Tuning a nanobody against a Sphingomonas protein

The target, a regulator of ribonuclease activity B domain-containing protein from Sphingomonas: MTDEQLAEHFAEDDTLLEHLAGDGDRHEIPRDVDVGFVGDPEKLEALADALEAQGWDADEVYEGDDGEHVLEVVREQAITRELIHALTAGMLQIAEKYGVTYDGWGCHLEAGTDH

The starting nanobody, numbered sequentially rather than by an antibody scheme: QVQLQESGGGLVQAGGSLRLSCAASGNKAKLYMMGWYRQAPGKERELVASILTSGSWIYADSVKGRFTISRDNAKNTVYLQMNSLKPEDTAVYYCAAASEDDLDSTGLSGSSLPYWGQGTQVTVSS

In silico complex, binder last:
């Protein structure tokens, strides 16, 4: 992963965070954050074990609509810019180590319950 | 210069499923973000789901676990698979999109996106 490729991922993260903020998201409020990976199912299962050891909840590997196998993991966290950049960098690194592809992160909009 | 065309709406009974499609055309080079918003009569337009070219996504809390957004970058098309539909999902569903340059503007909310489809009606009967 080159520094330029990492910066492109961070720019994508910033875009999503700005979109969320424009729709009223309060980034500091923890919520479930999902991370996706695609690749060989045996490698995804090994990755799931490694991420569970780090405190992520991993779903069963499944075959998606396009025939690619998918792993999704979830953990509760805030989505401040600093935290999301750390998440993205860490997930790109571990995906490379396990020979699978990082497929982005997602969450629900969290505007809080009180004005 | 970008035109968005929704399809796949209709009438369905509660518990049913629909799949919406939104095809983008025009001479804009790339759309960075595509998404679905909905508006019921007398209510404000609200986010349903958004997806980036990178694969990152957002869902409204009310549709989490029931709706799935996906994207075919080769066809410039975004899909919304809607399962376990409820009467409160009844609304006009709009496709919306922005390019990278458009996301730098003030008002980065869903209502500020520069490209919108004409909408497709989804009606869920009880």
């Amino acid at each position: 992963m080159t520094d330029e490729q990492l910066a492109e991922h961070f720019a994508e993260d910033d875009t999503l965070l700005e979109h969320l903020a424009g729709d009223g998201d309060r980034h500091e409020i923890p919520r479930d954050v999902d991370v996706g990976f695609v690749g060989d199912p045996e490698k995804l299962e090994a990755l799931a074990d490694a991420l569970e050891a780090q405190g992520w909840d991993a779903d069963e590997v499944y075959e998606g609509d396009d025939g690619e196998h998918v792993l999704e993991v979830v953990r509760e966290q805030a989505i401040t810019r600093e935290l999301i950049h750390a998440l993205t960098a860490g997930m790109l690194q571990i995906a490379e180590k396990y020979g699978v592809t990082y497929d982005g992160w997602g969450c629900h909009l969290e505007a809080g319950t009180d004005h | 210069q970008v035109q968005l065309q929704e399809s796949g709406g209709g009438l369905v009974q509660a518990g049913g499923s629909l799949r919406l499609s939104c095809a983008a055309s025009g001479n804009k080079a790339k759309l960075y973000m595509m998404g679905w918003y909905r508006q019921a009569p007398g209510k404000e337009r609200e986010l349903v789901a958004s997806i980036l070219t990178s694969g990152s996504w957002i869902y409204a809390d009310s549709v989490k676990g029931r709706f799935t957004i996906s994207r075919d970058n080769a066809k410039n098309t975004v899909y919304l698979q809607m399962n376990s539909l409820k009467p409160e999902d009844t609304a006009v569903y709009y496709c919306a999109a922005a390019s990278e340059d458009d996301l730098d503007s003030t008002g980065l909310s869903g209502s500020s996106l520069p490209y919108w489809g004409q909408g497709t009606q989804v009606t869920v009967s009880s």

The site has two parts. A target helix, running from Glu12 to Asp23, presents Leu16, His19 and Leu20 among acidic neighbours. Beside it lie strands carrying Asp32, Asp34 and the stretch from Asp103 to His108. The nanobody's CDR2 pairs with that stretch, backbone to backbone, while all three CDRs touch the helix. Every structure and binding effect here is a model's prediction, presumably a reasonable guess, and none is measured.

1. Q: Binder Ser54, in CDR2, only grazes target Glu12 and Asp103. What does S54T do? A: It is predicted to be neutral, and the starting design remains the running best. Threonine rests against Glu12, but one extra methyl at the rim probably buries too little to matter.

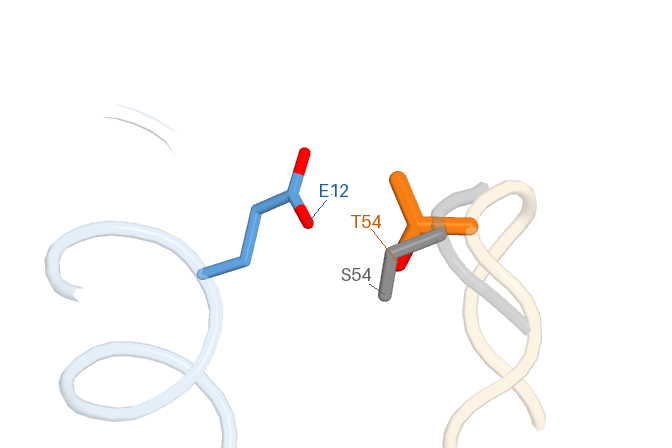
S54T beside target Glu12, with the old side chain gray, the new one orange and the target blue. These views use one predicted model apiece and draw its polar contacts as dashes; the text follows the consensus of the predictions, so the two can differ.

2. Q: The backbone of Gly110, in CDR3, hydrogen-bonds to target Asp23. How does G110P fare? A: Predicted affinity falls, and the model cannot place the mutant reliably. Proline lacks an amide hydrogen and restricts the backbone, either of which could disrupt the link to Asp23.

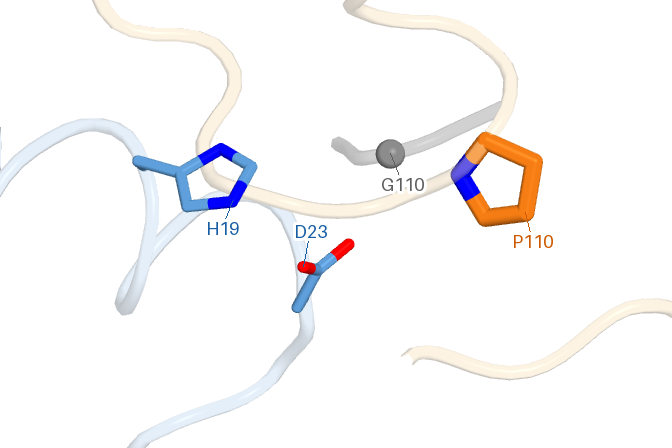
G110P laid onto the earlier pose, with target His19 and Asp23.

3. Q: In CDR2, Leu52 touches target Leu16, while Ile58 lies against Leu16, His19 and Leu20. What happens with L52D and I58F together? A: This mutant is a far poorer predicted binder, with no dependable pose. A charge beside a greasy patch or a bulky ring against the helix could be responsible, and the pair cannot tell us which.

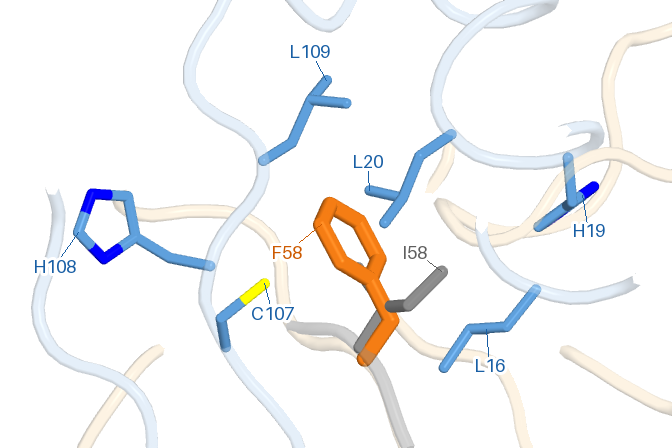
I58F laid onto the earlier pose, near target Leu16, His19, Leu20 and Leu109.

4. Q: What if binder Leu52, resting on target Leu16, takes a positive charge through L52R? A: The modelled interaction gets much weaker, and no convincing complex emerges. Although the helix offers acidic partners nearby, this position seems to need a compact nonpolar side chain.

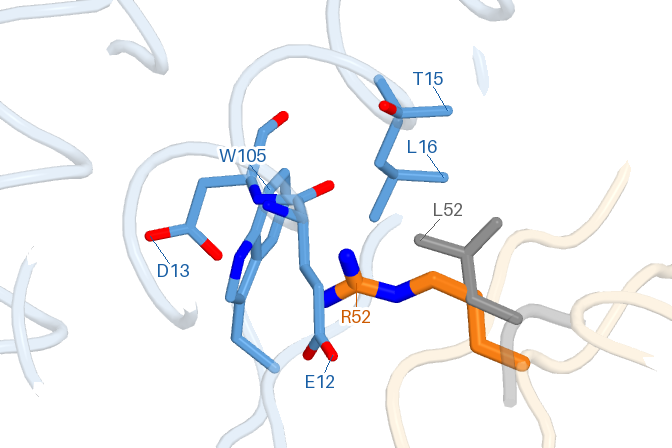
L52R among target Glu12, Asp13, Thr15, Leu16 and Trp105.

5. Q: Met33, in CDR1, leans on target His19. What is the effect of M33G? A: It is predicted to be strongly deleterious, leaving the binding mode uncertain. Removing the side chain probably takes away support for the histidine ring and may also loosen the binder's backbone.

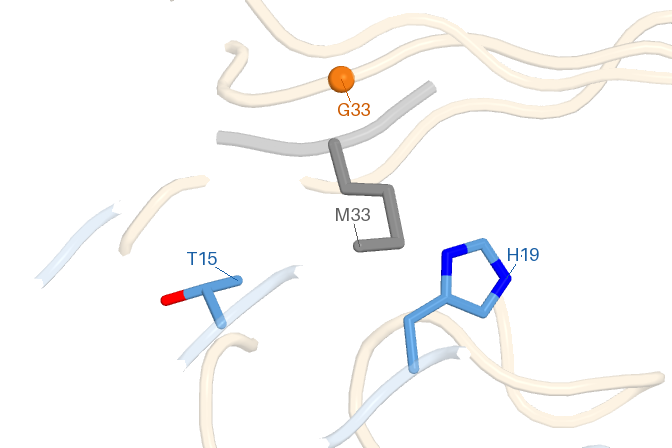
M33G with target Thr15 and His19.

6. Q: In CDR3, Leu103 contacts target Thr15, and Leu108 brushes Glu18 and His19. What follows from L103M with L108T? A: Predicted affinity holds about level, and neither change is kept. Both new residues repeat the old contacts, while binder Tyr32 loses touch with target Glu12. These positions appear fairly tolerant.

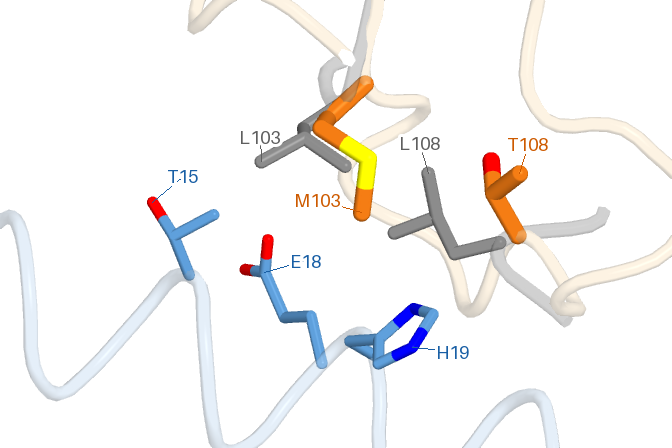
L103M and L108T near target Thr15, Glu18 and His19.

7. Q: Ser50, in CDR2, hydrogen-bonds to target His19. How does S50H compare? A: The mutant is a poorer predicted binder and has no trustworthy placement. Histidine can form hydrogen bonds too, but its ring probably needs more room than the small serine hydroxyl.

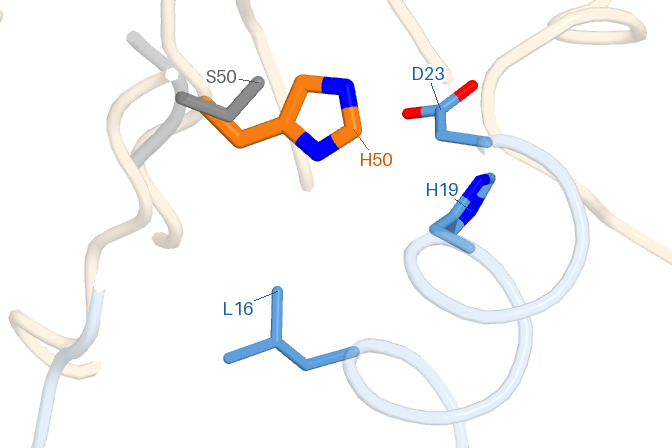
S50H with target Leu16, His19 and Asp23.

8. Q: Trp57, in CDR2, covers target Asp34, Trp105 and Gly106 and shares backbone hydrogen bonds with Trp105 and Cys107. Binder Leu108 skims the helix. What do W57L and L108Q do together? A: Predicted affinity falls steeply, and the pose becomes unreliable. Losing the broad ring over the strand is the likelier cause, though the two changes are not separated.

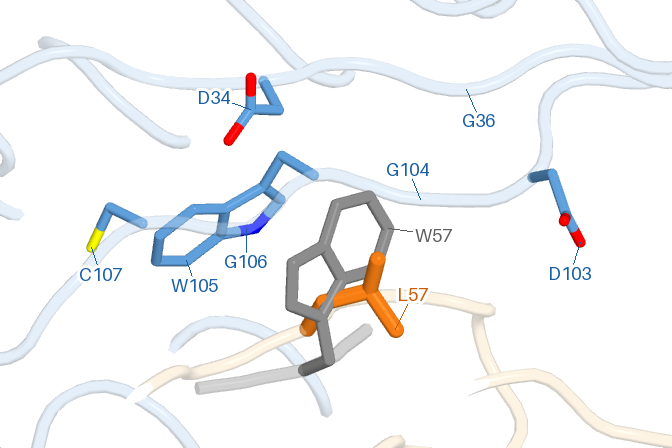
W57L over target Asp34, Trp105, Gly106 and Cys107.

9. Q: Ser56, in CDR2, hydrogen-bonds to the backbone of target Trp105. What comes of S56I? A: The modelled interaction gets far weaker, with no settled pose to inspect. Isoleucine branches right beside the backbone, at its beta carbon, and may crowd the place where the two chains pair.

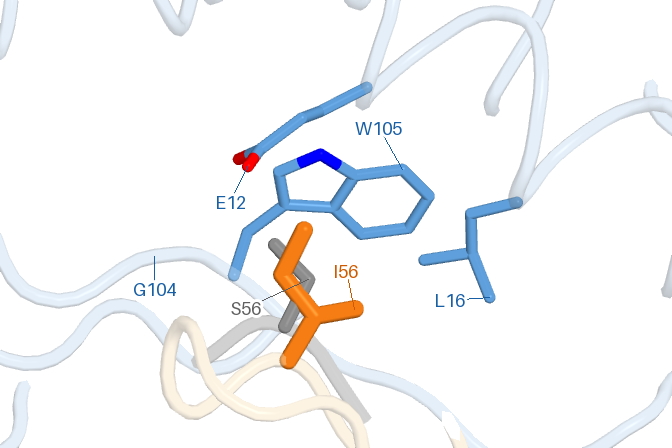
S56I near target Glu12, Leu16, Gly104 and Trp105.

10. Q: And what comes of S56L, at that same serine bonded to target Trp105? A: Predicted affinity rises sharply, and this mutant becomes the running best. Leu56 nestles against target Glu12, Leu16 and Trp105, and binder Trp57 gains contact with Cys107. Meanwhile binder Tyr32 leaves Glu12, and binder Tyr37 loses its hydrogen bond to His19. Leucine branches one carbon farther out than isoleucine, which plausibly lets it fill the space between helix and strand without crowding the backbone.

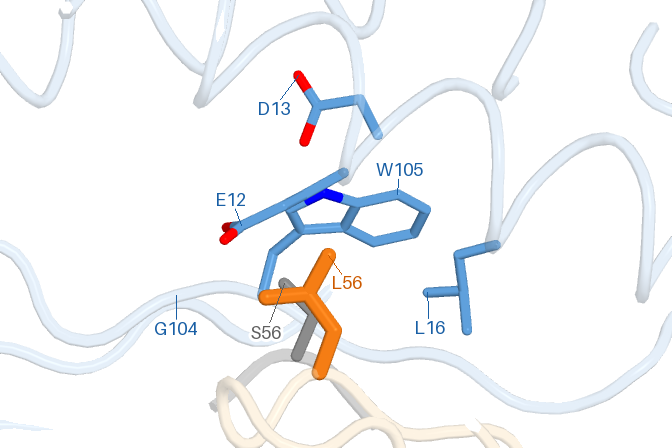
S56L near target Glu12, Leu16, Gly104 and Trp105.

11. Q: Binder Ile58 now touches target Leu16, His19, Leu20 and Leu109. What does I58V, one carbon smaller, do? A: It gives a much better predicted binder and joins S56L in the running best. Valine keeps the three leucines and trades His19 for target His108. Binder Leu108 gains target Thr15, while binder Leu52 loses Leu16. The smaller side chain may let the surfaces settle together, though the contacts alone hardly explain so large a gain.

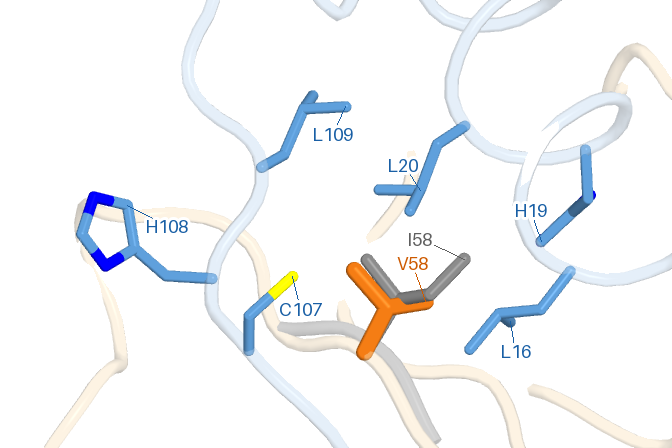
I58V among target Leu16, His19, Leu20, His108 and Leu109.

12. Q: Binder Trp57 spans target Asp34 and Trp105 through Cys107. How does W57F fare? A: The modelled interaction is essentially unchanged, so tryptophan stays. Phenylalanine gives up packing against Cys107 but retains the other contacts and the backbone bonds, suggesting that a single aromatic ring suffices.

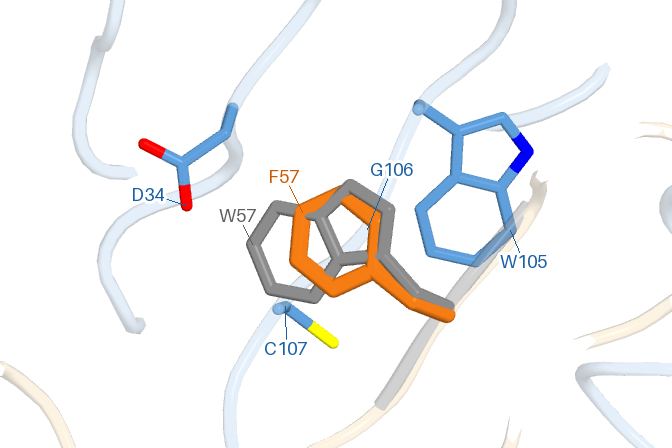
W57F over target Asp34, Trp105, Gly106 and Cys107.

13. Q: Binder Ser50 bonds to target His19, and the backbone of Tyr59, also in CDR2, pairs with Cys107 and Leu109. What about S50P with Y59W? A: The combination is predicted to be highly deleterious. Pro50 makes no lasting contact, and Trp59 keeps only the Cys107 bond. Binder Met33 comes off His19, Tyr37 loses a hydrogen bond to target Asp23, and Trp57 stops packing against Cys107. A salt bridge appears between binder Arg19 and target Asp65, hinting that one or both changes shift the whole nanobody.

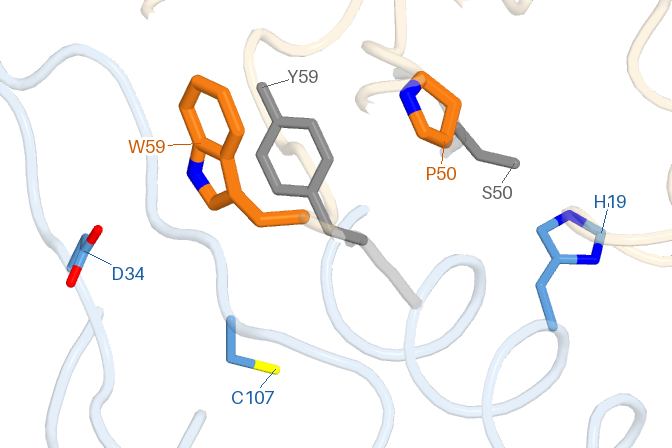
S50P and Y59W with target His19, Asp34 and Cys107.

14. Q: Gly55, in CDR2, makes only glancing contact with target Trp105. What does G55H do? A: It is predicted to be neutral and is not carried forward. Histidine merely brushes Asp103 and Trp105, so its ring probably sits mostly in solvent.

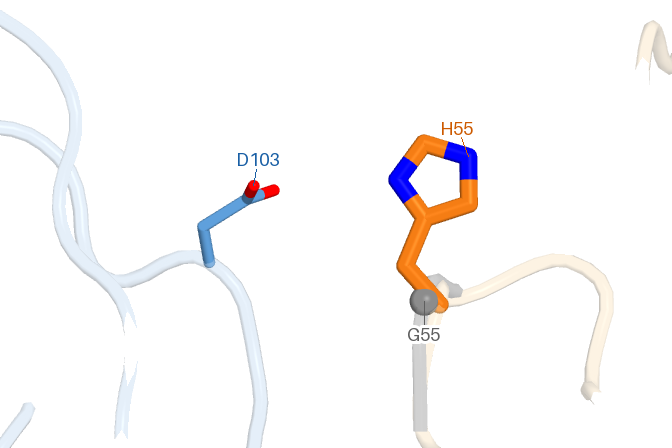
G55H beside target Asp103.

15. Q: Binder Trp57 still lies across target Asp34 and the paired strand. What is the result of W57M? A: Predicted affinity falls a long way, and the model finds no clear docking arrangement. Since phenylalanine is tolerated, the likely requirement is a flat aromatic face, which neither methionine nor leucine supplies.

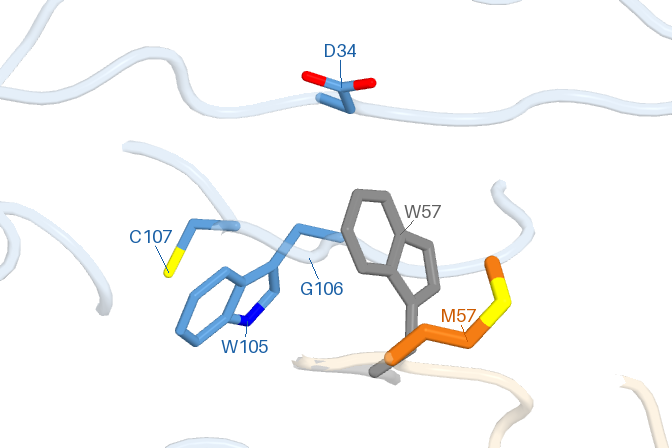
W57M laid onto the earlier pose, with target Asp34, Trp105, Gly106 and Cys107.

16. Q: With Leu56 and Val58 in place, binder Ser50 both touches and hydrogen-bonds to target His19. How does S50H behave in this setting? A: The mutant is a much poorer predicted binder, again without a credible pose. The space beside His19 apparently remains too tight for a second ring.

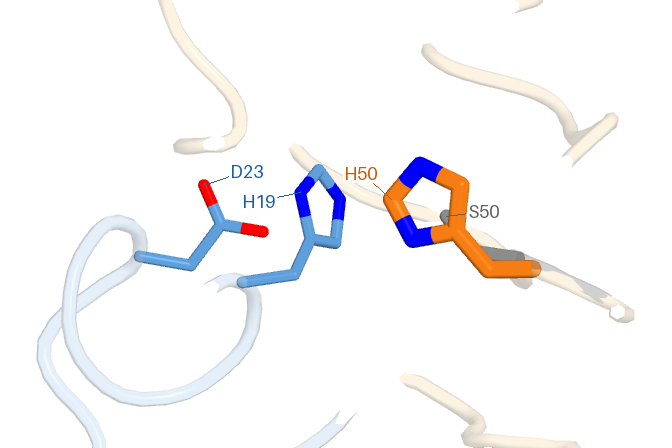
S50H with target His19 and Asp23.

17. Q: Binder Leu52 now rests on target Thr15. What does L52D do by itself? A: The modelled interaction gets far weaker, and its geometry is uncertain. Aspartate probably sacrifices nonpolar packing while bringing negative charge toward an acidic helix. This change could therefore account for the earlier result with I58F, although that does not clear the phenylalanine.

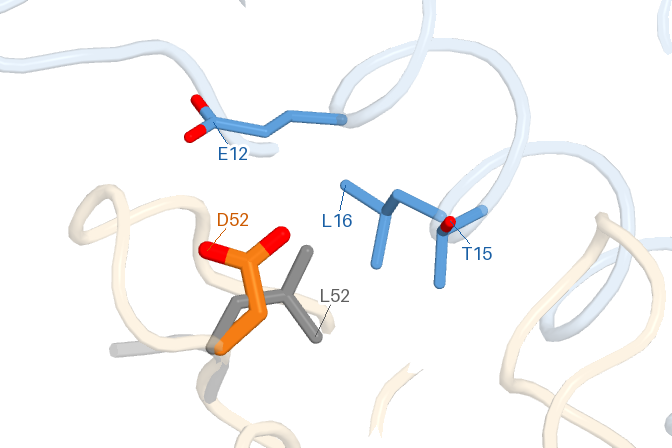
L52D laid onto the earlier pose, with target Glu12, Thr15 and Leu16.

18. Q: Binder Met33 contacts target His19, and binder Trp57 covers Asp34 and the paired strand. What happens when M33L accompanies W57F? A: Predicted affinity rises, and both changes enter the running best. Leu33 stays against His19, Phe57 keeps the backbone bonds without packing against Cys107, and binder Val58 loses target Leu16. Because W57F alone is neutral, the gain seems to depend on M33L, by itself or in combination. The less flexible leucine may fit the histidine better, but no added contact explains the result.

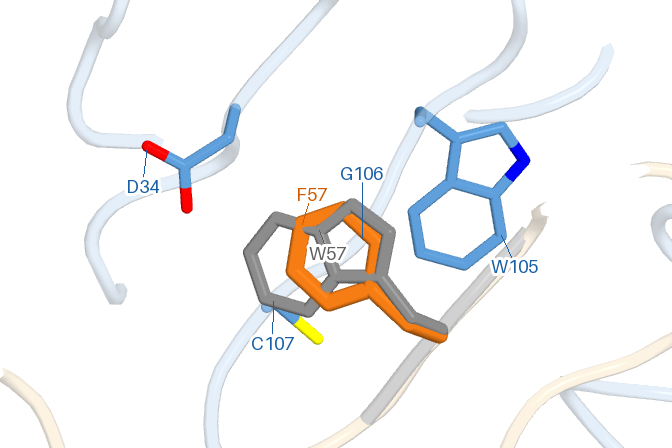
W57F with target Asp34, Trp105, Gly106 and Cys107.

The best design overall carries M33L, S56L, W57F and I58V. It is a far better predicted binder than the start, and its interface is modelled with confidence.

Its sequence: QVQLQESGGGLVQAGGSLRLSCAASGNKAKLYLMGWYRQAPGKERELVASILTSGLFVYADSVKGRFTISRDNAKNTVYLQMNSLKPEDTAVYYCAAASEDDLDSTGLSGSSLPYWGQGTQVTVSS

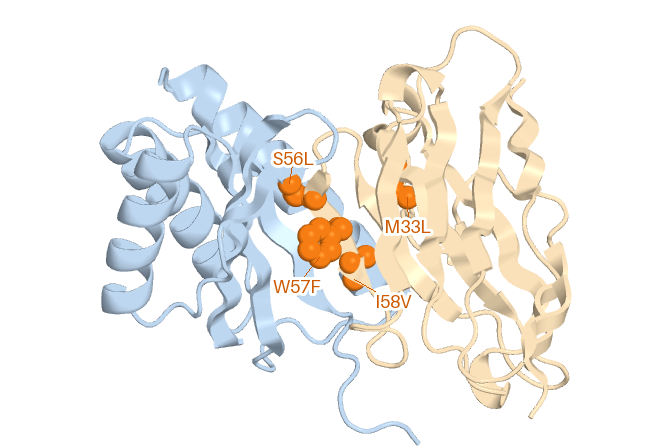
The final complex, with the target pale blue, the binder pale orange and the side chains that differ from the start as orange spheres.

So what does this target want from a binder? The predictions favor a CDR2 that holds strand and helix at once. The backbones of binder residues 57 and 59 pair with target Trp105, Cys107 and Leu109, and position 57 does best with an aromatic ring, either phenylalanine or tryptophan. On each side of it, shape matters: leucine at 56 bridges target Leu16 and Trp105, while a small valine at 58 fits against Leu20, His108 and Leu109.

Along the helix, the favored arrangement surrounds target His19 with a small, hydrogen-bonding serine at binder position 50 and a nonpolar side chain such as leucine at 33. Leucine at 52 covers target Thr15 and Leu16, and glycine at 110 offers its backbone to Asp23. The final model also links binder Tyr37 to target Asp23 and binder Lys64 to target Asp32, though no mutant tests those framework residues.

The predictions argue against either charge at binder position 52, histidine at 50, glycine at 33, isoleucine at 56, a nonaromatic residue at 57, proline at 110, and S50P combined with Y59W. The changes tried at 54 and 55, and the L103M and L108T pair, make little predicted difference. The largest modelled gains come from nonpolar side chains of just the right shape where the target's helix meets its strand.